# Mutating an antibody Fv against a CO dehydrogenase flavoprotein domain

An arginine projects from a helix at the centre of this site, with more arginines on nearby strands and loops. The target is an actinomycete protein containing a CO dehydrogenase flavoprotein C-terminal domain, and the binder is an antibody Fv. Every structure here is a model, and every binding effect is computed from those models, not measured.

Target: MRDRQSYQFALASAAVALDIVAGTIRGARVAVGGVATVPWRLPAVERELQGRPIDAGLFRRAGELSVAGAQPLRENGFKVELLQRTVERQLATVAAMP

Starting Fv: VH: QVQLVQSGAEVKKPGESVKVSCKASGYTFTFYYIHWVRQAPGQGLEWMGWIDPDDGETQYNEKFKGRVTITADKSTSTAYMELSSLRSEDTAVYYCARGKNILDYWGQGTTVTVSS VL: DIQMTQSPSSLSASVGDRVTITCKASQNIDYDLAWYQQKPGKAPKLLISSASNLQSGVPSRFSGSGSGTDFTLTISSLQPEDFATYFCQQYQSDPLTFGQGTKVEIK

Computed backbone of the complex, before any changes:
């Protein structure tokens, strides 16, 4: 019988909502899942985004900030990098929505 | 659209407390902090603190040494600022404003006059 | 706490003048600076975020520049509706702090 845990993806998810006016981020809600039993809200990321124009570099830095001070998960550090890239990608995706 | 409407002017004596309300509309109340900023006559702007209405977390300017309390009621989309142990120096216009770091919409202001 | 110092405290200018207001932070705040306009009896209005990012609906004669500790608001050709008090605000860290204001008056 196969161990279910050996087949589980290390999933990370980001829930992002942006309020954008004329290319400027006026507000953001950013939370991550798959790293704890409840979603982690990321107020530092939310505060970093406000008042800035939409920019891929900003979203990369927001991803970096989302994992600042995080220790690698017990299995390895791939969950930290996955989380960082998930936040970056979701911000870019939401920012591109009409 | 986005609107912050504050309670009316107050006249108080030294030592009393004042509670100012700020009703938000036109946006999701829990999406933004509510800040309180005051302005004494002919003076600049002084930040008092913020509340995150989503979880009730607050941050205060230490200059008020625990005299300020900021609360929010999600069910009515209303924030409150209470300032206790009033002094004549607390005479000012008190604004609520929406934002995380920058303050993009402001209430009309509430004049609080503290006189003996 | 980060102190914000504006210069000048007031100035008199004529319609059509170029106006420059400076704001100096007591420590590095990167680009975390906003500018507000306040007319008598009114709440402040946000003009600029991130030192240079002009807000929607703000006339293009307004511009902001600077980073680190030194910032400038420029009005390229002053109009009658621009006579007001202007404030800078840092948002690098709490407590949020404002400059003391610069009053722009008609000459």
């Amino acid at each position: 019988m196969r161990d279910r845990q050996s087949y589980q993806f290390a999933l990370a998810s980001a829930a992002v909502a942006l309020d954008i006016v004329a290319g400027t981020i006026r507000g953001a809600r950013v939370a991550v899942g798959g790293v704890a039993t409840v979603p982690w809200r990321l107020p530092a990321v939310e505060r970093e985004l406000q008042g800035r124009p939409i920019d891929a570099g900003l979203f990369r830095r927001a991803g970096e900030l989302s994992v600042a001070g995080a220790q690698p998960l017990r299995e390895n550090g791939f969950k930290v990098e996955l989380l960082q890239r998930t936040v970056e990608r979701q911000l870019a995706t939401v920012a591109a929505m009409p | 659209q986005v609107q912050l409407v504050q309670s009316g002017a107050e006249v108080k004596k030294p030592g009393e407390s004042v509670k100012v309300s700020c009703k938000a509309s036109g946006y999701t109340f829990t999406f933004y902090y509510i800040h309180w900023v005051r302005q004494a006559p002919g003076q600049g702007l002084e930040w008092m603190g913020w509340i995150d209405p989503d979880d009730g977390e607050t941050q205060y300017n230490e200059k008020f040494k625990g005299r300020v309390t900021i609360t929010a009621d999600k069910s009515t989309s209303t924030a409150y600022m209470e300032l206790s142990s009033l002094r004549s120096e607390d005479t000012a216009v008190y604004y609520c404003a929406r934002g995380k770091n920058i303050l993009d919409y402001w209430g009309q202001g509430t004049t609080v006059t503290v006189s003996s | 706490d980060i102190q914000m110092t504006q210069s000048p405290s007031s100035l008199s200018a004529s319609v059509g003048d170029r106006v420059t207001i400076t704001c100096k932070a007591s420590q590095n705040i990167d680009y975390d600076l906003a500018w507000y306009q306040q007319k008598p009896g009114k709440a402040p209005k946000l003009l600029i975020s991130s030192a240079s990012n002009l807000q929607s609906g703000v006339p293009s004669r307004f511009s902001g520049s600077g980073s680190g500790t030194d910032f400038t608001l420029t009005i390229s050709s002053l109009q009658p509706e621009d006579f007001a008090t202007y404030f800078c605000q840092q948002y690098q860290s709490d407590p949020l702090t404002f400059g003391q204001g610069t009053k722009v008056e008609i000459k």

Numbering runs sequentially along each chain, without an antibody scheme.

## Isoleucine in place of heavy-chain Lys100

All told, the Ile100 variant is predicted to bind more strongly than the starting Fv. This CDR-H3 lysine forms a salt bridge with target Glu46 but also lies near the positive Arg41. Isoleucine gives up both and rests against target Arg47 and Gln50, suggesting that nonpolar contact suits this spot better than charge. The variant becomes the current lead.

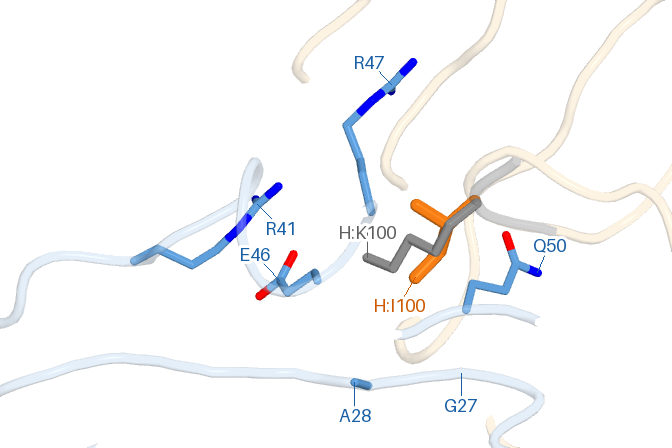
Isoleucine (orange) in place of heavy-chain Lys100 (gray), with target Arg41, Glu46, Arg47 and Gln50 (blue). In every panel, a dashed line is a polar contact in that particular model; the text counts only contacts that most of the models share.

## Tryptophan in place of heavy-chain Tyr33, methionine in place of heavy-chain Ile100 and light-chain Tyr91

Predicted affinity with these three mutations improves over the current lead. Heavy-chain Trp33 leans on target Arg47, which the tyrosine only grazes. Heavy-chain Met100 extends the contact to target Glu46 and adds a backbone hydrogen bond to Arg47, while light-chain Met91 reaches target Gly51. Closer packing may explain the gain, but this step cannot divide the credit. All three carry forward.

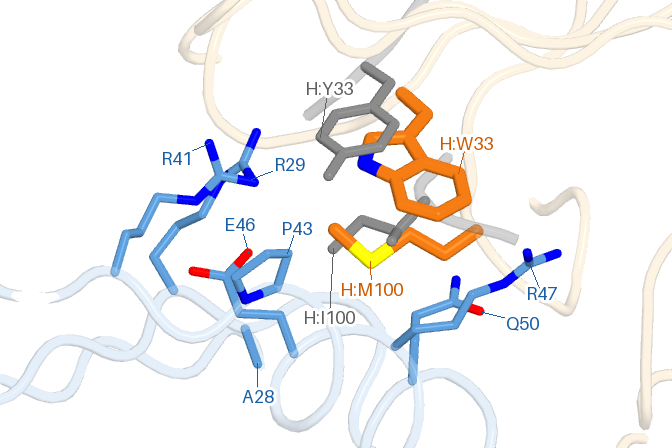
Heavy-chain Trp33 and Met100 in place of tyrosine and isoleucine, with target Glu46, Arg47 and Gln50.

## Tryptophan in place of heavy-chain Asp52

With Trp52 included, the binder is expected to track the current lead closely. The CDR-H2 aspartate pairs with target Arg29 and Arg41, whereas the indole lies against Arg41 and Pro43. New packing apparently offsets the lost salt bridges. The aspartate stays.

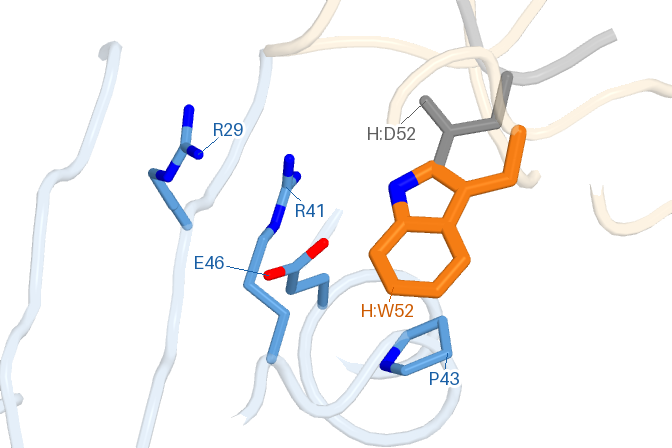
Tryptophan in place of heavy-chain Asp52, with target Arg29, Arg41 and Pro43.

## Tyrosine in place of heavy-chain Trp33

This reversion is predicted to bind about as well as the current lead. In this background either ring contacts target Arg47, so the earlier gain probably owes more to one or both methionines. Tryptophan stays.

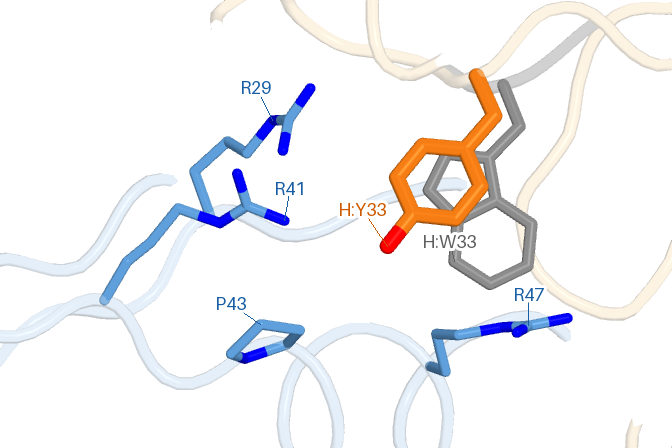
Tyrosine in place of heavy-chain Trp33, with target Arg29, Pro43 and Arg47.

## Lysine in place of heavy-chain Tyr32

Computed affinity with Lys32 holds at about the current lead's level. The CDR-H1 tyrosine hydrogen-bonds to target Asp19 and covers Arg26 and Gly27. Lysine makes a salt bridge to Asp19 but covers less of the strands, seemingly an even trade. It is not adopted.

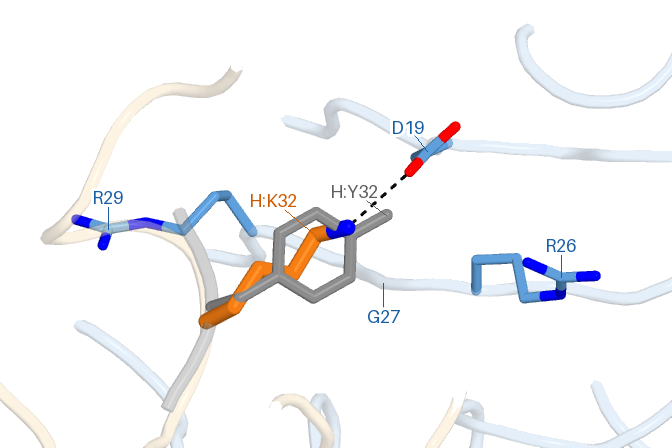
Lysine in place of heavy-chain Tyr32, with target Asp19, Arg26 and Gly27.

## Serine in place of heavy-chain Gly99, threonine in place of heavy-chain Asp104

With both included, the binder is predicted to fall far behind the current lead. The variant cannot be placed reliably on the target, so its contacts are unknown. Threonine lacks the charge that pairs aspartate with target Arg26, and serine may strain CDR-H3 where glycine skirts target Gln50. Either could be responsible, and both are dropped.

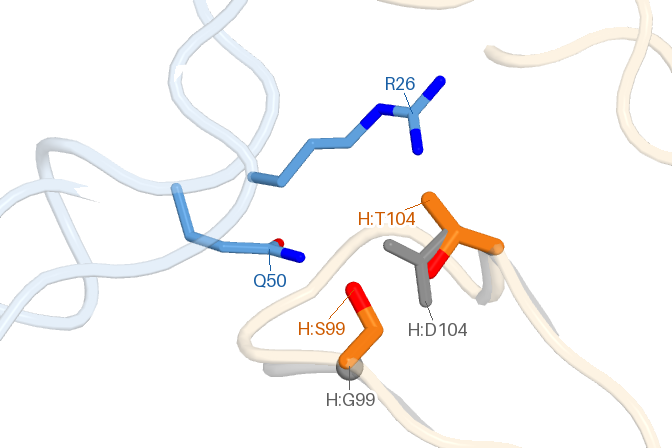
Serine and threonine in place of heavy-chain Gly99 and Asp104, overlaid on the earlier pose with target Arg26 and Gln50.

## Glutamine in place of heavy-chain Arg98

The Gln98 variant is predicted to bind far more weakly than the current lead. Glutamine removes a positive charge close to target Arg26, which ought to help, so the contacts do not explain the loss. An arginine here often braces the base of CDR-H3, and that may be its role. Arginine stays.

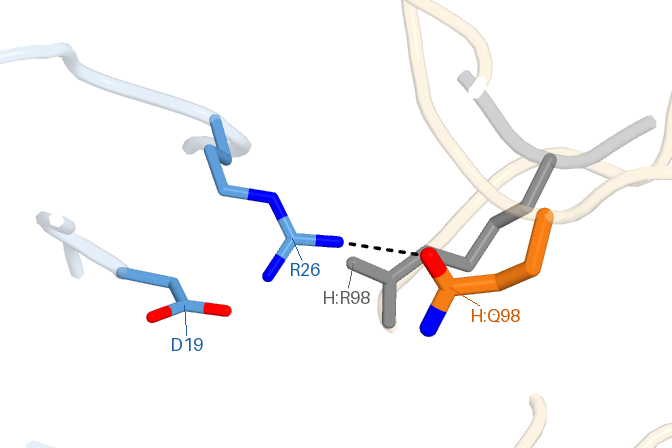
Glutamine in place of heavy-chain Arg98, with target Asp19 and Arg26.

## Tryptophan in place of light-chain Asp32

Modelled affinity with this tryptophan drops below the current lead's. The CDR-L1 aspartate forms a salt bridge with target Arg52. The ring still touches that arginine, but packing seems a poor substitute for opposite charge here. The mutation is discarded.

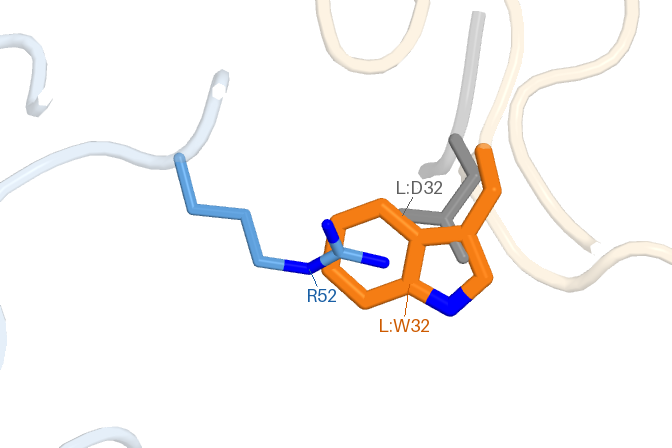
Tryptophan in place of light-chain Asp32, with target Arg52.

## Asparagine in place of heavy-chain Asp55

With Asn55 included, the binder is expected to outbind the current lead. A salt bridge to target Arg41 disappears, and asparagine only brushes Arg41 and Pro43, so contacts alone do not account for the gain. Heavy-chain Asp52 and Asp54 already serve that arginine, and a third acid may crowd them. Asparagine carries forward.

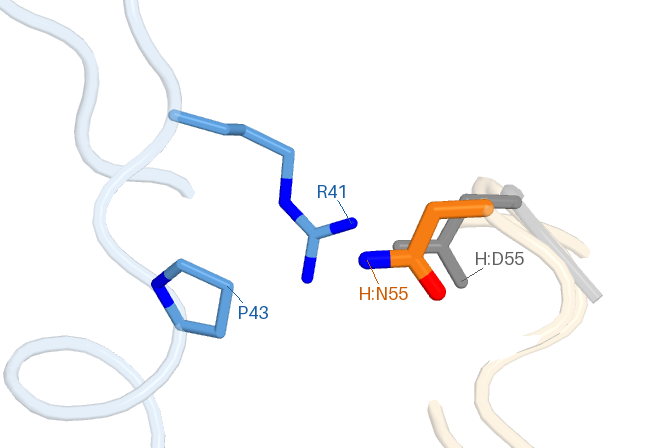
Asparagine in place of heavy-chain Asp55, with target Arg41 and Pro43.

## Asparagine in place of heavy-chain Phe31

All told, the Asn31 variant's predicted binding is little different from the current lead's. Phenylalanine spreads across target Ala17, Gly27, Ala28 and Arg29. Asparagine contacts only Arg29 but hydrogen-bonds to it, which may compensate. Phenylalanine stays.

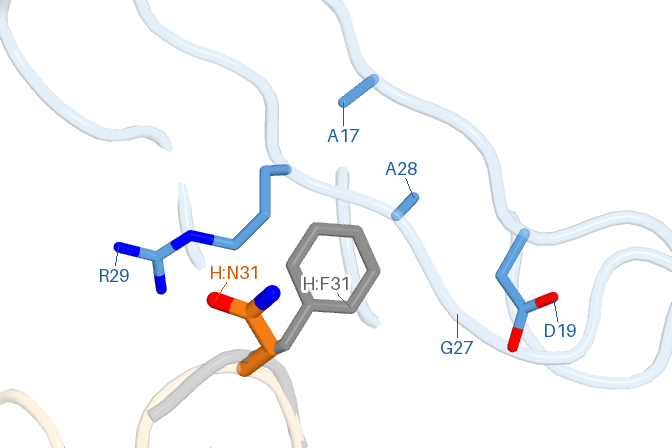
Asparagine in place of heavy-chain Phe31, with target Ala17, Gly27, Ala28 and Arg29.

## Arginine, aspartate and asparagine in place of heavy-chain Phe31, Tyr32 and Gly99

Predicted affinity for this trio falls far below the current lead's. Heavy-chain Arg31 scarcely meets target Arg29, and heavy-chain Asp32 holds no stable contact where tyrosine bonds to target Asp19. Both plausibly face like charges. Heavy-chain Asn99 gains hydrogen bonds to target Gln50 and the Arg26 backbone, but heavy-chain Met100 loses its bond to Gln50. No single cause is isolated, and none is kept.

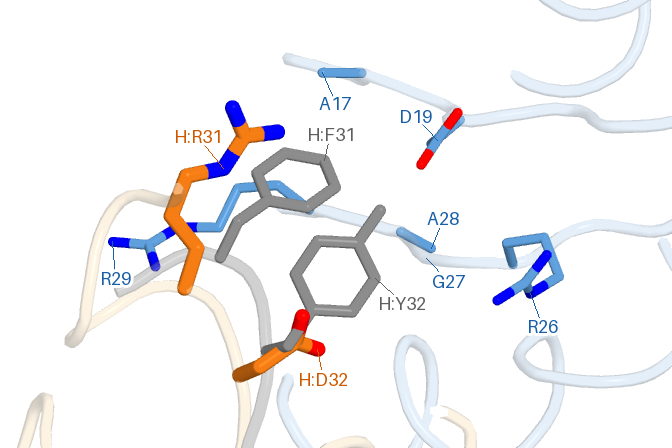
Arginine and aspartate in place of heavy-chain Phe31 and Tyr32, with target Asp19, Arg26, Gly27 and Arg29.

## Glutamine in place of heavy-chain His35, histidine in place of light-chain Asn53

With both included, the binder is predicted to outperform the current lead. Heavy-chain Gln35 loses the histidine's marginal contact with target Arg47. Light-chain His53 sits against target Pro53, as asparagine does, and light-chain Gln55 gains packing with target Thr24. These small shifts give no clear explanation. Both mutations carry forward.

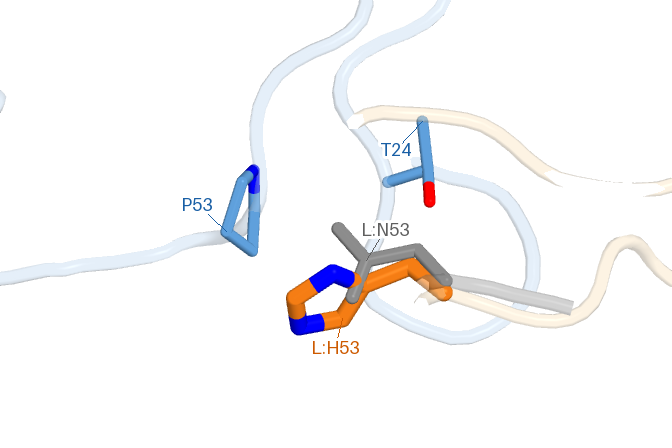
Histidine in place of light-chain Asn53, with target Thr24 and Pro53.

## Aspartate in place of heavy-chain Asn101, glutamate in place of heavy-chain Asp104

This pair is predicted to bind far more weakly than the current lead. Heavy-chain Asp101 gains a salt bridge to target Arg47 but loses asparagine's hydrogen bonds to the Arg47 and Gln50 backbone, probably because a carboxylate cannot donate to carbonyls. Heavy-chain Glu104 keeps the salt bridge to target Arg26, though its extra length may also cost something. Neither is kept.

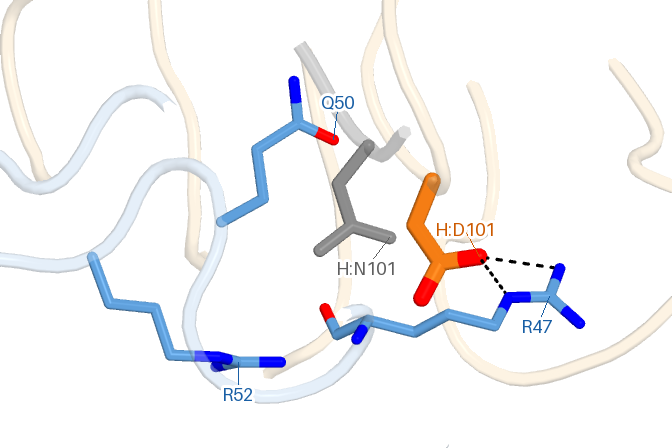
Aspartate in place of heavy-chain Asn101, with target Arg47 and Gln50.

## Valine in place of heavy-chain Phe31, serine in place of heavy-chain Trp33

Computed affinity with these two declines from the current lead's. Valine makes just a backbone hydrogen bond to target Arg29, and serine no longer reaches target Arg47. Losing both rings likely thins the interface, though their shares are unknown. Both rings stay.

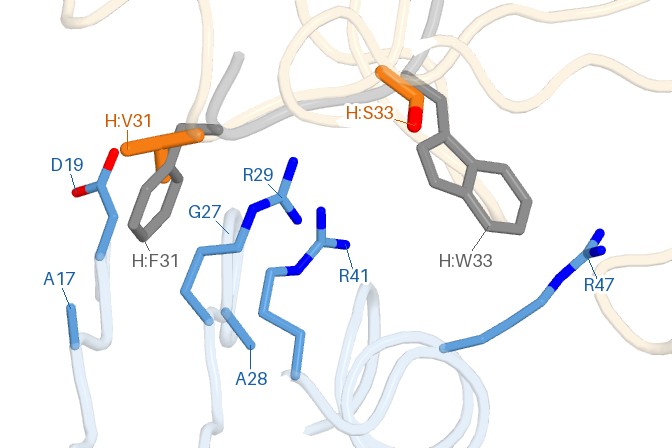
Valine and serine in place of heavy-chain Phe31 and Trp33, with target Ala17, Arg29 and Arg47.

## Alanine in place of heavy-chain Asn101

With Ala101 included, the binder is expected to trail the current lead by a wide margin. Its backbone still bonds to target Gln50, but the side-chain hydrogen bonds to Arg47 and Gln50 vanish. This single mutation points to the amide as an anchor, consistent with the aspartate variant. Asparagine stays.

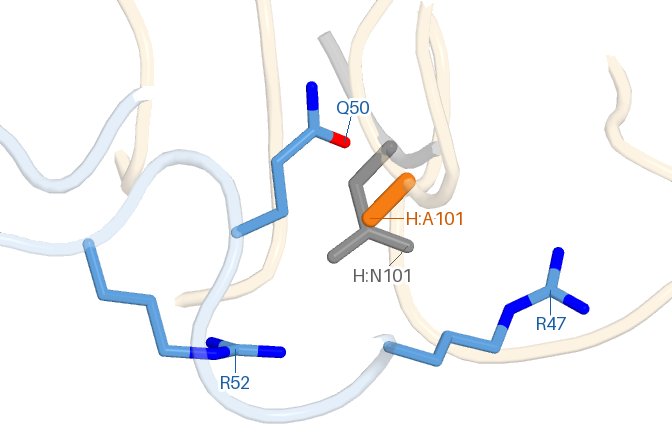
Alanine in place of heavy-chain Asn101, with target Arg47 and Gln50.

## The resulting design

The best design differs from the start by heavy-chain Trp33, Gln35, Asn55 and Met100 and light-chain His53 and Met91. Its interface is confidently modelled, and it is predicted to bind far more strongly than the starting Fv.

Sequence: VH: QVQLVQSGAEVKKPGESVKVSCKASGYTFTFYWIQWVRQAPGQGLEWMGWIDPDNGETQYNEKFKGRVTITADKSTSTAYMELSSLRSEDTAVYYCARGMNILDYWGQGTTVTVSS VL: DIQMTQSPSSLSASVGDRVTITCKASQNIDYDLAWYQQKPGKAPKLLISSASHLQSGVPSRFSGSGSGTDFTLTISSLQPEDFATYFCQQMQSDPLTFGQGTKVEIK

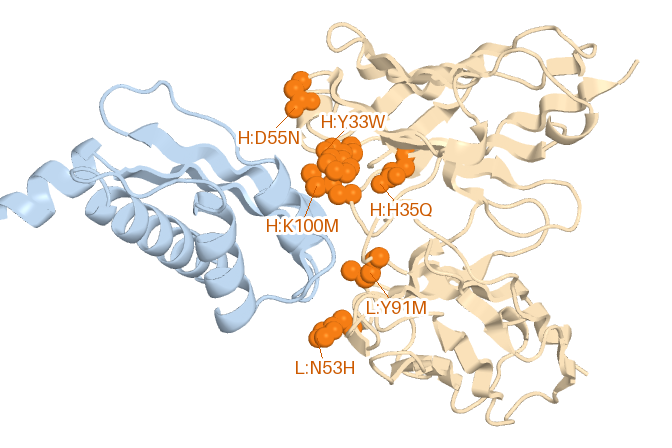
The whole complex, with the target pale blue, the binder pale orange and side chains that differ from the start as orange spheres.

## What this target wants

The predictions favor a CDR-H3 fitted against target Glu46, Arg47, Gln50 and Gly51, with a nonpolar side chain at heavy-chain 100 and a hydrogen-bond-donating asparagine at 101. They favor keeping heavy-chain Arg98, and more tentatively Gly99 and Asp104, which change only in combinations.

Around this core, they favor well-placed acids: light-chain Asp32 for target Arg52, with heavy-chain Asp54 for Arg29 and Arg41. Extra negative charge is no sure gain, since heavy-chain 55 does better neutral and 52 tolerates tryptophan.

In CDR-H1, heavy-chain 31 accepts phenylalanine or asparagine, 32 tyrosine or lysine facing target Asp19, and 33 tryptophan or tyrosine against target Arg47. The models argue against shrinking both 31 and 33, setting like charges against the target strands, or giving up hydrogen bonds to the target backbone at the helix end.